Nanobody variants against a cupin type-2 domain-containing protein

The target was a cupin type-2 domain-containing protein, or possibly one domain of it. Its binding site consisted mainly of strands and loops and included the C-terminal tail.

Target sequence: MEISPNGSRASSIGPAENFTGHARRDPLFTAPAPSRMMGGSVTFDAGARTVWHTHPVGQMLVITSGAGRVGSWGGPVRDVGPGDVVWFAPGEKHWHGAAPDVGMSHIAIVEAEDGVSSDWLEPVTEAQYIGEAWS

Starting nanobody (VHH) sequence: QWQLVESGGGLVQAGGSLRLSCTASGFTSSIINTVWYRQTAGNEREWVAFITKTGYTRYADSVKGRFTISRDNAKNTVYLQMNSLKPEDTAVYYCAQDAKRGKKHEYYWGQGTPVTVSS

The two are predicted to dock like this:
């Protein structure tokens, strides 16, 4: 049994190449072999979001606070709130972030495949973020 | 030059079937997602189905169980098999693709193929 106490893991700022607006990343775990599970917490300022991205084995989000938004390429923007669980399928191009006027936090859980957990793509435009352009 | 062309639309009676095709010229294996969406006379755009490069599929609730999206990589074609058609399925159907070329993403859209389902 391994316990990682709260406050023992250093935060980082989400890099501008992968985020629009301000996001704080808090690592949670990287499971040792034979597991490939990885997890982190992300806190978005209002209006902040990831770029478009994919995960080779998928991604689970657990919304923990605030008001969030999620989108899949070619589909509508969806609002999410605390307690909601979001599943993005392997290879599904998607994004997630906060609502325009309220910040949001979520836990993200991913799995690595051959050492790769994410493929980061282009920024989400304002039109896409507000749901006026689906793609 | 890369281009998407939809085909297979037409007039069909309720309960009938159609198979739409979305064929890419200049298509590469770097396609990330392919989506079918439709636009009704009210101009509301509705997402219908998607397929990822890894073969995962998703369907809108309105078509789940009736429509099937599939891919034939040898023909650079994505199909939408539409069964048990209803008058509310009447729309112009579009396919769209997100493609990665090097570090750039390019979005491609077809011209649309009209489907009319008569009662």
């Amino acid at each position: 049994m391994e316990i990682s106490p709260n406050g023992s893991r250093a935060s980082s700022i989400g890099p501008a190449e992968n985020f629009t607006g301000h996001a704080r990343r808090d690592p949670l775990f990287t499971a040792p072999a034979p597991s490939r599970m990885m997890g982190g917490s992300v806190t978005f300022d209002a209006g902040a979001r990831t770029v478009w991205h994919t995960h080779p084995v998928g991604q689970m989000l657990v919304i923990t606070s605030g008001a969030g938004r999620v989108g899949s390429w070619g589909g509508p923007v969806r609002d999410v709130g605390p307690g909601d669980v979001v599943w993005f399928a392997p290879g599904e191009k998607h994004w997630h972030g906060a609502a325009p006027d309220v910040g949001m936090s979520h836990i993200a859980i991913v799995e690595a495949e051959d050492g790769v957990s994410s493929d980061w793509l282009e920024p989400v435009t304002e039109a896409q973020y507000i749901g006026e352009a689906w793609s | 030059q890369w281009q998407l062309v939809e085909s297979g639309g037409g007039l069909v009676q309720a309960g009938g079937s159609l198979r739409l095709s979305c064929t890419a010229s200049g298509f590469t294996s770097s396609i990330i997602n392919t989506v079918w969406y439709r636009q009704t006379a009210g101009n509301e755009r509705e997402w219908v189905a998607f397929i990822t490069k890894t073969g995962y599929t998703r369907y809108a609730d309105s078509v789940k169980g009736r429509f099937t999206i599939s891919r034939d990589n040898a023909k650079n074609t994505v199909y939408l098999q539409m069964n048990s058609l209803k008058p509310e399925d009447t729309a112009v159907y579009y396919c769209a693709q997100d493609a990665k070329r090097g570090k750039k993403h390019e979005y491609y859209w077809g011209q649309g193929t009209p489907v009319t389902v008569s009662s």

Residues are numbered sequentially along each chain, not by an antibody scheme. All structures and binding outcomes here were computed rather than measured. Each design was made from and compared with the current lead, meaning the best design up to that point, initially the starting nanobody.

1. The predicted consequence of Y56R was weakened binding. In the current lead, Tyr56 of the binder's CDR2 lay against Ala89 and Pro90 in a target loop. The arginine variant could not be placed on the target with confidence. A flexible, charged side chain was probably a poorer partner than an aromatic ring for these small nonpolar residues. Tyr56 was kept.

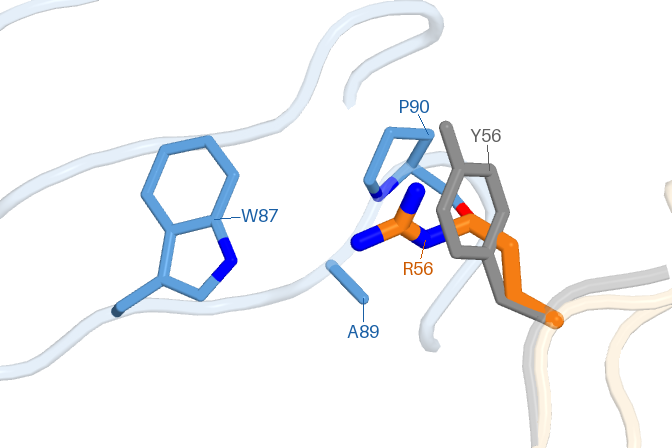
Y56R, laid onto the earlier design's pose, with the old side chain in gray, the new one in orange and target Trp87, Ala89 and Pro90 in blue. Dashes in these pictures mark polar contacts in a single prediction; some don't hold up in repeat predictions, and the text doesn't count them.

2. The computed binding outcome for V35G was a large loss against the current lead. Val35, in the binder's CDR1, had rested on target Trp73 and Gly74, and no reliable complex emerged with glycine in its place. Removing the side chain presumably took away nonpolar contact and may also have loosened the binder's backbone. The substitution was dropped.

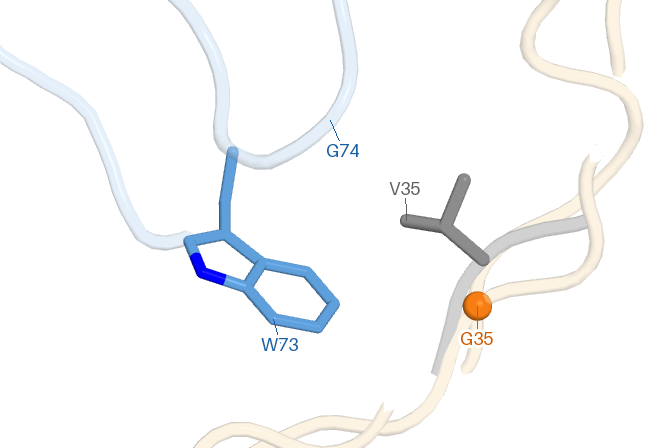
V35G beside target Trp73 and Gly74.

3. The affinity of T52I+D98E was estimated to be far lower than that of the current lead. Binder Thr52 in CDR2 had touched target Gly91 and Glu92. Binder Asp98 in CDR3 had lain against target Trp73 and formed a salt bridge with Lys93, though close to the like charge of Glu122. The variant's placement was uncertain. Both substitutions added bulk, so crowding was plausible, but their effects could not be separated. Neither was kept.

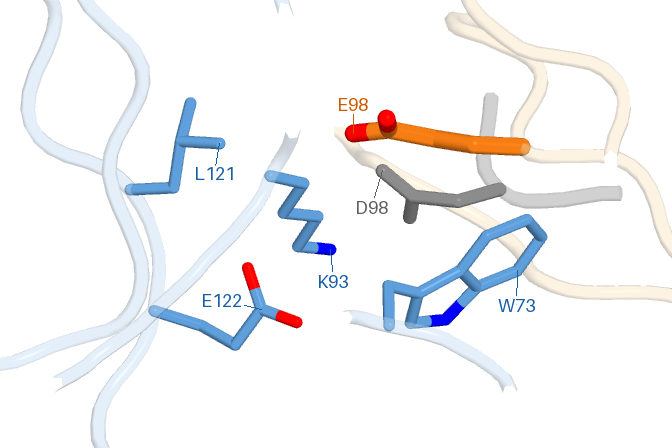
D98E among target Trp73, Lys93, Leu121 and Glu122.

4. Variant D98H was predicted to be strongly affinity-lowering. Binder Asp98 had fitted against target Trp73 and Lys93, whereas the histidine variant gave no dependable binding geometry. The substitution removed the charge that paired with the lysine and introduced a ring that may have been too large for the space. The current lead stood.

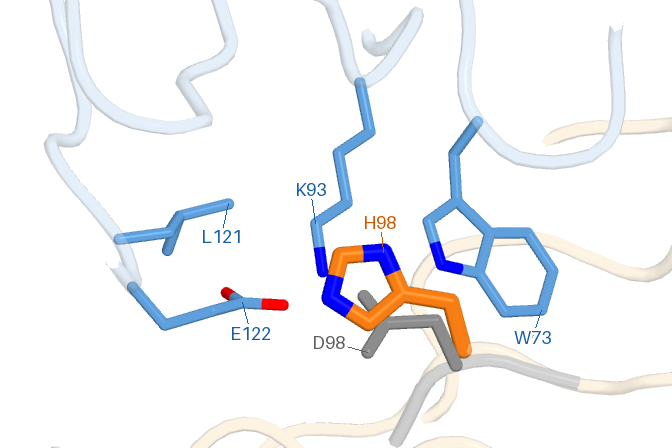
D98H, laid onto the earlier design's pose, with target Trp73, Lys93, Leu121 and Glu122.

5. As modelled, K100N probably bound the target about as well as the current lead. Lys100 in the binder's CDR3 had only grazed target Asp119 and Leu121, and asparagine brushed just Leu121. Elsewhere, binder Val35 and Tyr37 reached target Trp134 and binder Lys103 hydrogen-bonded to target Asn18, while binder Ala96 left target Trp73. A side chain so lightly engaged apparently had little to lose. Lys100 was retained.

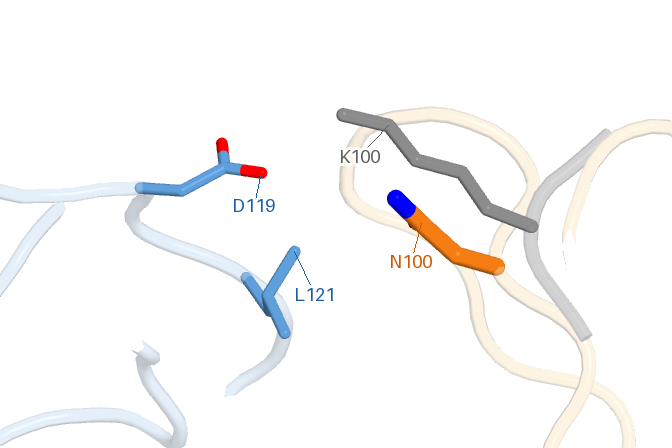
K100N near target Asp119 and Leu121.

6. Predicted binding strength for Y107H seemed level with that of the current lead. Tyr107 in the binder's CDR3 had contacted target Trp73, Glu122 and Ser135, with a hydrogen bond to Glu122. Histidine gave up the glutamate, kept the other contacts and hydrogen-bonded to Trp73, while binder Trp109 gained contact with target Ser135. One polar aromatic ring appeared able to stand in for another, and the tyrosine stayed.

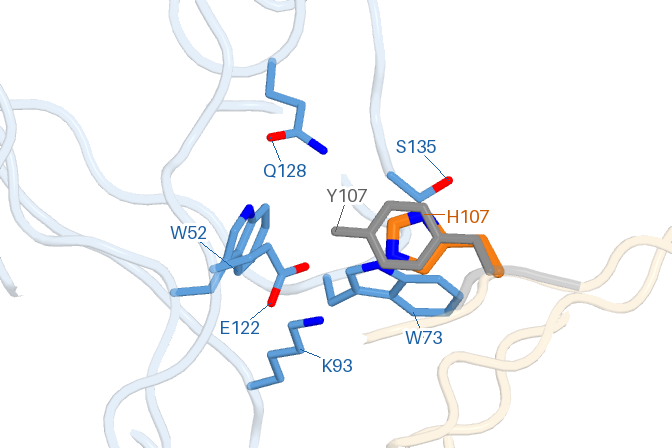
Y107H with target Trp52, Trp73, Lys93, Glu122, Gln128 and Ser135.

7. The expected consequence of F50H+Y107I was greatly weakened binding. Phe50 in the binder's CDR2 had leaned on target Glu92, and binder Tyr107 had spanned target Trp73, Glu122 and Ser135. The double variant yielded no trustworthy complex. A more polar ring at position 50, the loss of a ring and its hydrogen bond at 107, or both could have been responsible. The pair was discarded.

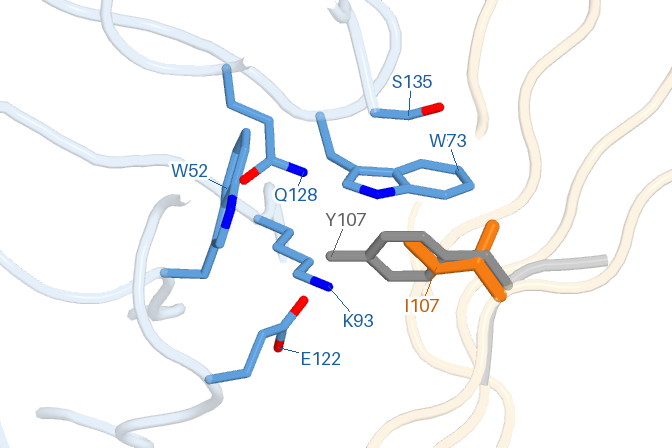
Y107I with target Trp52, Trp73, Lys93, Glu122, Gln128 and Ser135.

8. For N33M, the computed binding outcome was a large gain over the current lead. Asn33 in the binder's CDR1 had only skimmed target Trp73, Gly91, Glu92 and Lys93. Methionine settled against Trp73, Glu92 and Lys93, probably because its long, flexible, nonpolar side chain could cover both the indole ring and the hydrocarbon stems of the charged residues. Binder His105 also gained a hydrogen bond to target Glu122, although binder Trp47 and Thr52 lost touch with target Gly75 and Glu92, respectively. This design became the current lead.

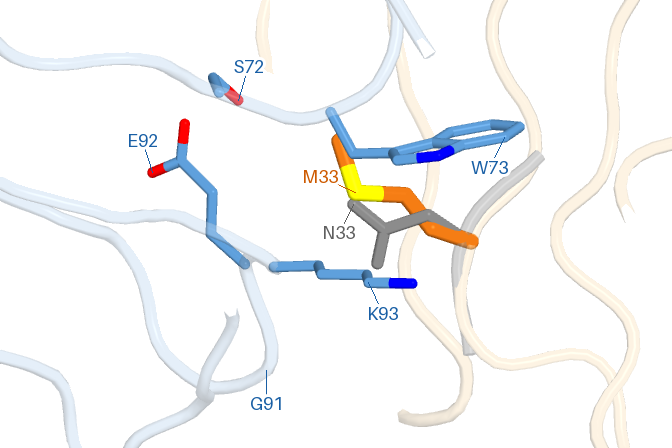
N33M beside target Ser72, Trp73, Gly91, Glu92 and Lys93.

9. The affinity of T54L+H105Y was estimated to be higher than that of the current lead. In the binder's CDR2, Thr54 had scarcely reached target Pro90, whereas leucine lay against both Pro56 and Pro90, whose rings suit a nonpolar partner. In CDR3, Tyr105 kept histidine's contacts with target Leu121 and Glu122 but lost its hydrogen bond. Binder Trp47 regained target Gly75, and binder Thr52 regained target Glu92 and hydrogen-bonded to the backbone of Pro90. Neither substitution was tested alone, and both were carried forward.

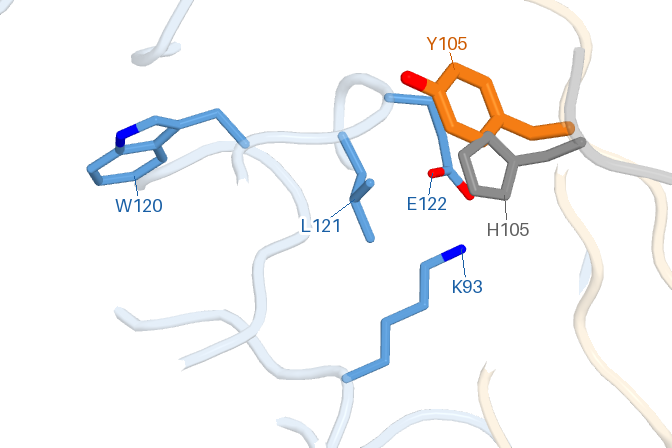
H105Y with target Lys93, Trp120, Leu121 and Glu122.

10. Modelled binding strength for Y105E seemed on a par with the current lead's. Like tyrosine, binder Glu105 rested on target Leu121 and Glu122, but it brought a negative charge close to the latter. A new salt bridge between binder Lys100 and target Asp119 may have offset that repulsion. The result suggested that position 105 did not require a ring, though Tyr105 remained in place.

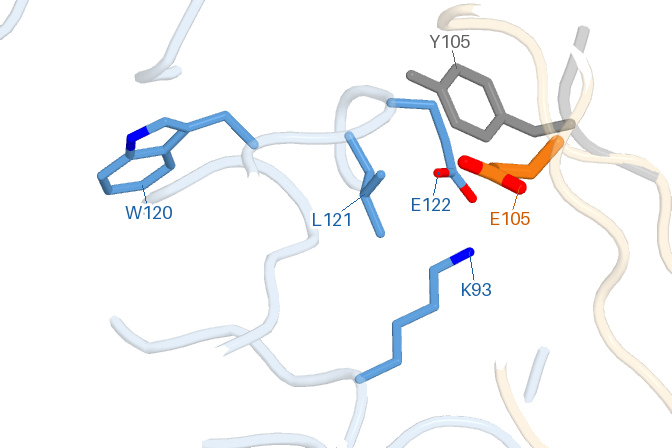
Y105E with target Lys93, Trp120, Leu121 and Glu122.

11. Variant I32Q+Y56L was computed to be sharply affinity-lowering. In the current lead, Ile32 of the binder's CDR1 touched target Lys93, and binder Tyr56 sat on target Pro90. The variant had no well-defined position on the target. Losing the ring against proline would fit the Y56R result, but the added polarity at position 32 could equally have mattered. Both substitutions were set aside.

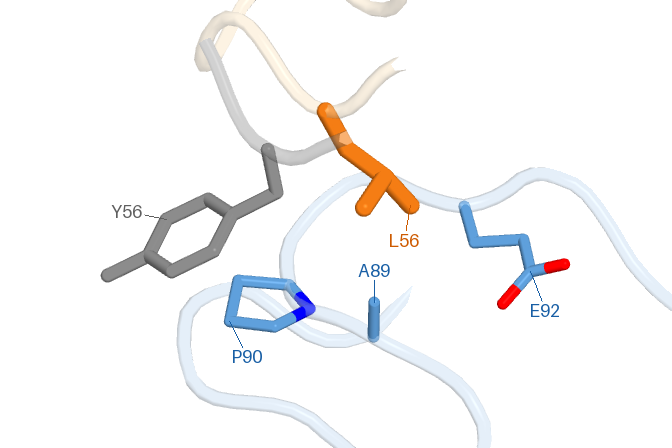
Y56L near target Ala89, Pro90 and Glu92.

12. By prediction, M33V probably bound the target far worse than the current lead. Binder Met33 had reached target Trp73, Glu92 and Lys93, while valine kept only Trp73. Binder Leu54 also lost target Pro56, although binder Tyr56 picked up target Ala89. Since valine is nonpolar too, the comparison suggested that length and flexibility mattered here. Met33 was kept.

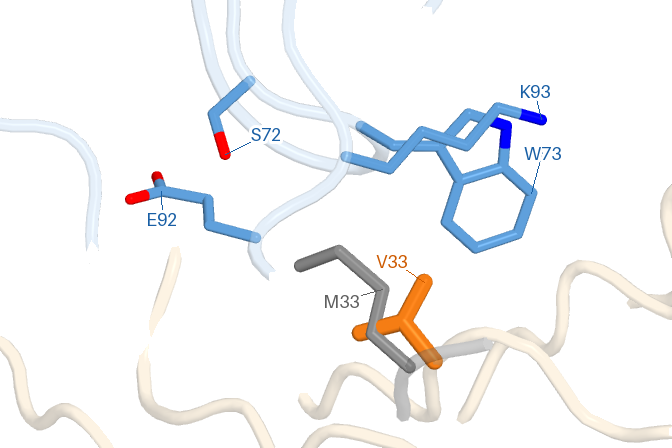
M33V beside target Ser72, Trp73, Glu92 and Lys93.

13. The predicted consequence of V35G, this time in the background carrying Met33, Leu54 and Tyr105, was much weaker binding. Binder Val35 had covered target Trp73 and Gly74, but glycine made only glancing contact with Trp73. Binder Tyr37 gained target Gly74, while binder Arg45, Ala96 and Tyr107 lost target Trp134, Trp73 and Ser135, respectively. The valine thus seemed to help seat neighbouring parts of the interface, and it was retained.

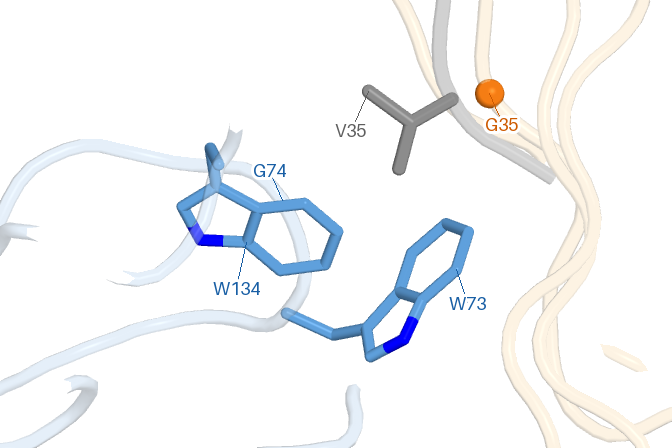
V35G with target Trp73, Gly74 and Trp134.

14. Against the current lead, the modelled binding outcome for F50I was a large loss. Binder Phe50 had pressed against target Glu92, whereas isoleucine merely brushed Ser72. A new salt bridge from binder Arg58 to target Glu92 did not make up the difference. The broad ring probably covered the glutamate in a way that a smaller, branched side chain could not. Phe50 stayed.

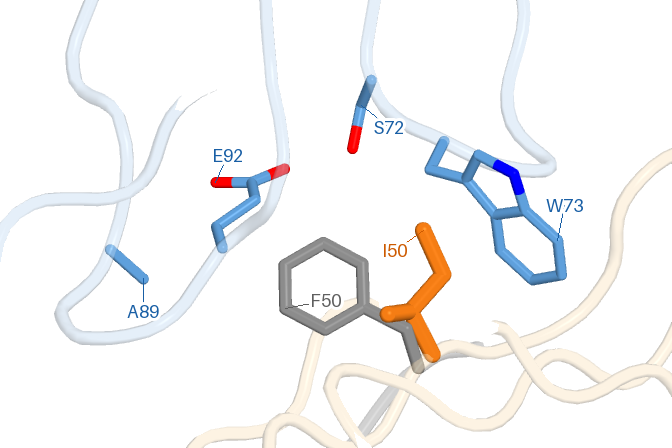
F50I with target Ser72, Trp73, Ala89 and Glu92.

15. The affinity of D98T was estimated to exceed that of the current lead. Binder Thr98 kept aspartate's contacts with target Trp73 and Lys93, replacing the salt bridge to the lysine with a hydrogen bond. It also removed the like charge near target Glu122, which binder Tyr107 now contacted. Relief of that repulsion plausibly outweighed the lost salt bridge, and threonine, unlike histidine, offered it in a compact side chain. The substitution was carried forward.

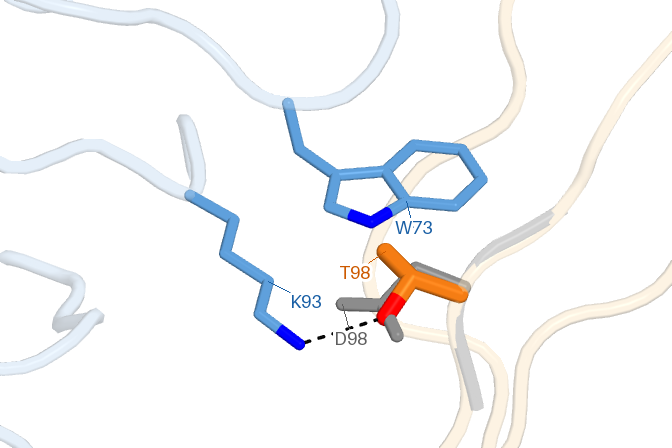
D98T beside target Trp73 and Lys93.

The best design overall was N33M+T54L+D98T+H105Y. It had a confidently modelled interface and was predicted to bind far better than the starting nanobody.

Final sequence: QWQLVESGGGLVQAGGSLRLSCTASGFTSSIIMTVWYRQTAGNEREWVAFITKLGYTRYADSVKGRFTISRDNAKNTVYLQMNSLKPEDTAVYYCAQTAKRGKKYEYYWGQGTPVTVSS

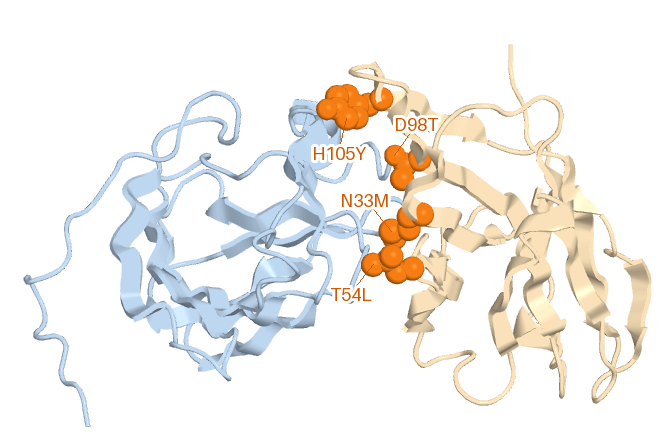
The whole final complex, with the target in pale blue, the binder in pale orange and the side chains that differ from the start as orange spheres.

Taken together, the predictions favored a binder that closely covered target Trp73, Glu92 and Lys93. That meant a long, flexible, nonpolar side chain at binder position 33, valine at 35, phenylalanine at 50 and a small, neutral hydrogen-bonding residue at 98. Around target Pro90 they favored tyrosine at binder position 56 and, less certainly, leucine at 54, which was only introduced together with Tyr105. Binder position 107 accepted either tyrosine or histidine, and positions 100 and 105 tolerated changes of charge. The predictions argued against shortening binder residue 33, stripping the side chain from 35, replacing the rings at 50 or 56, or adding bulk at 98.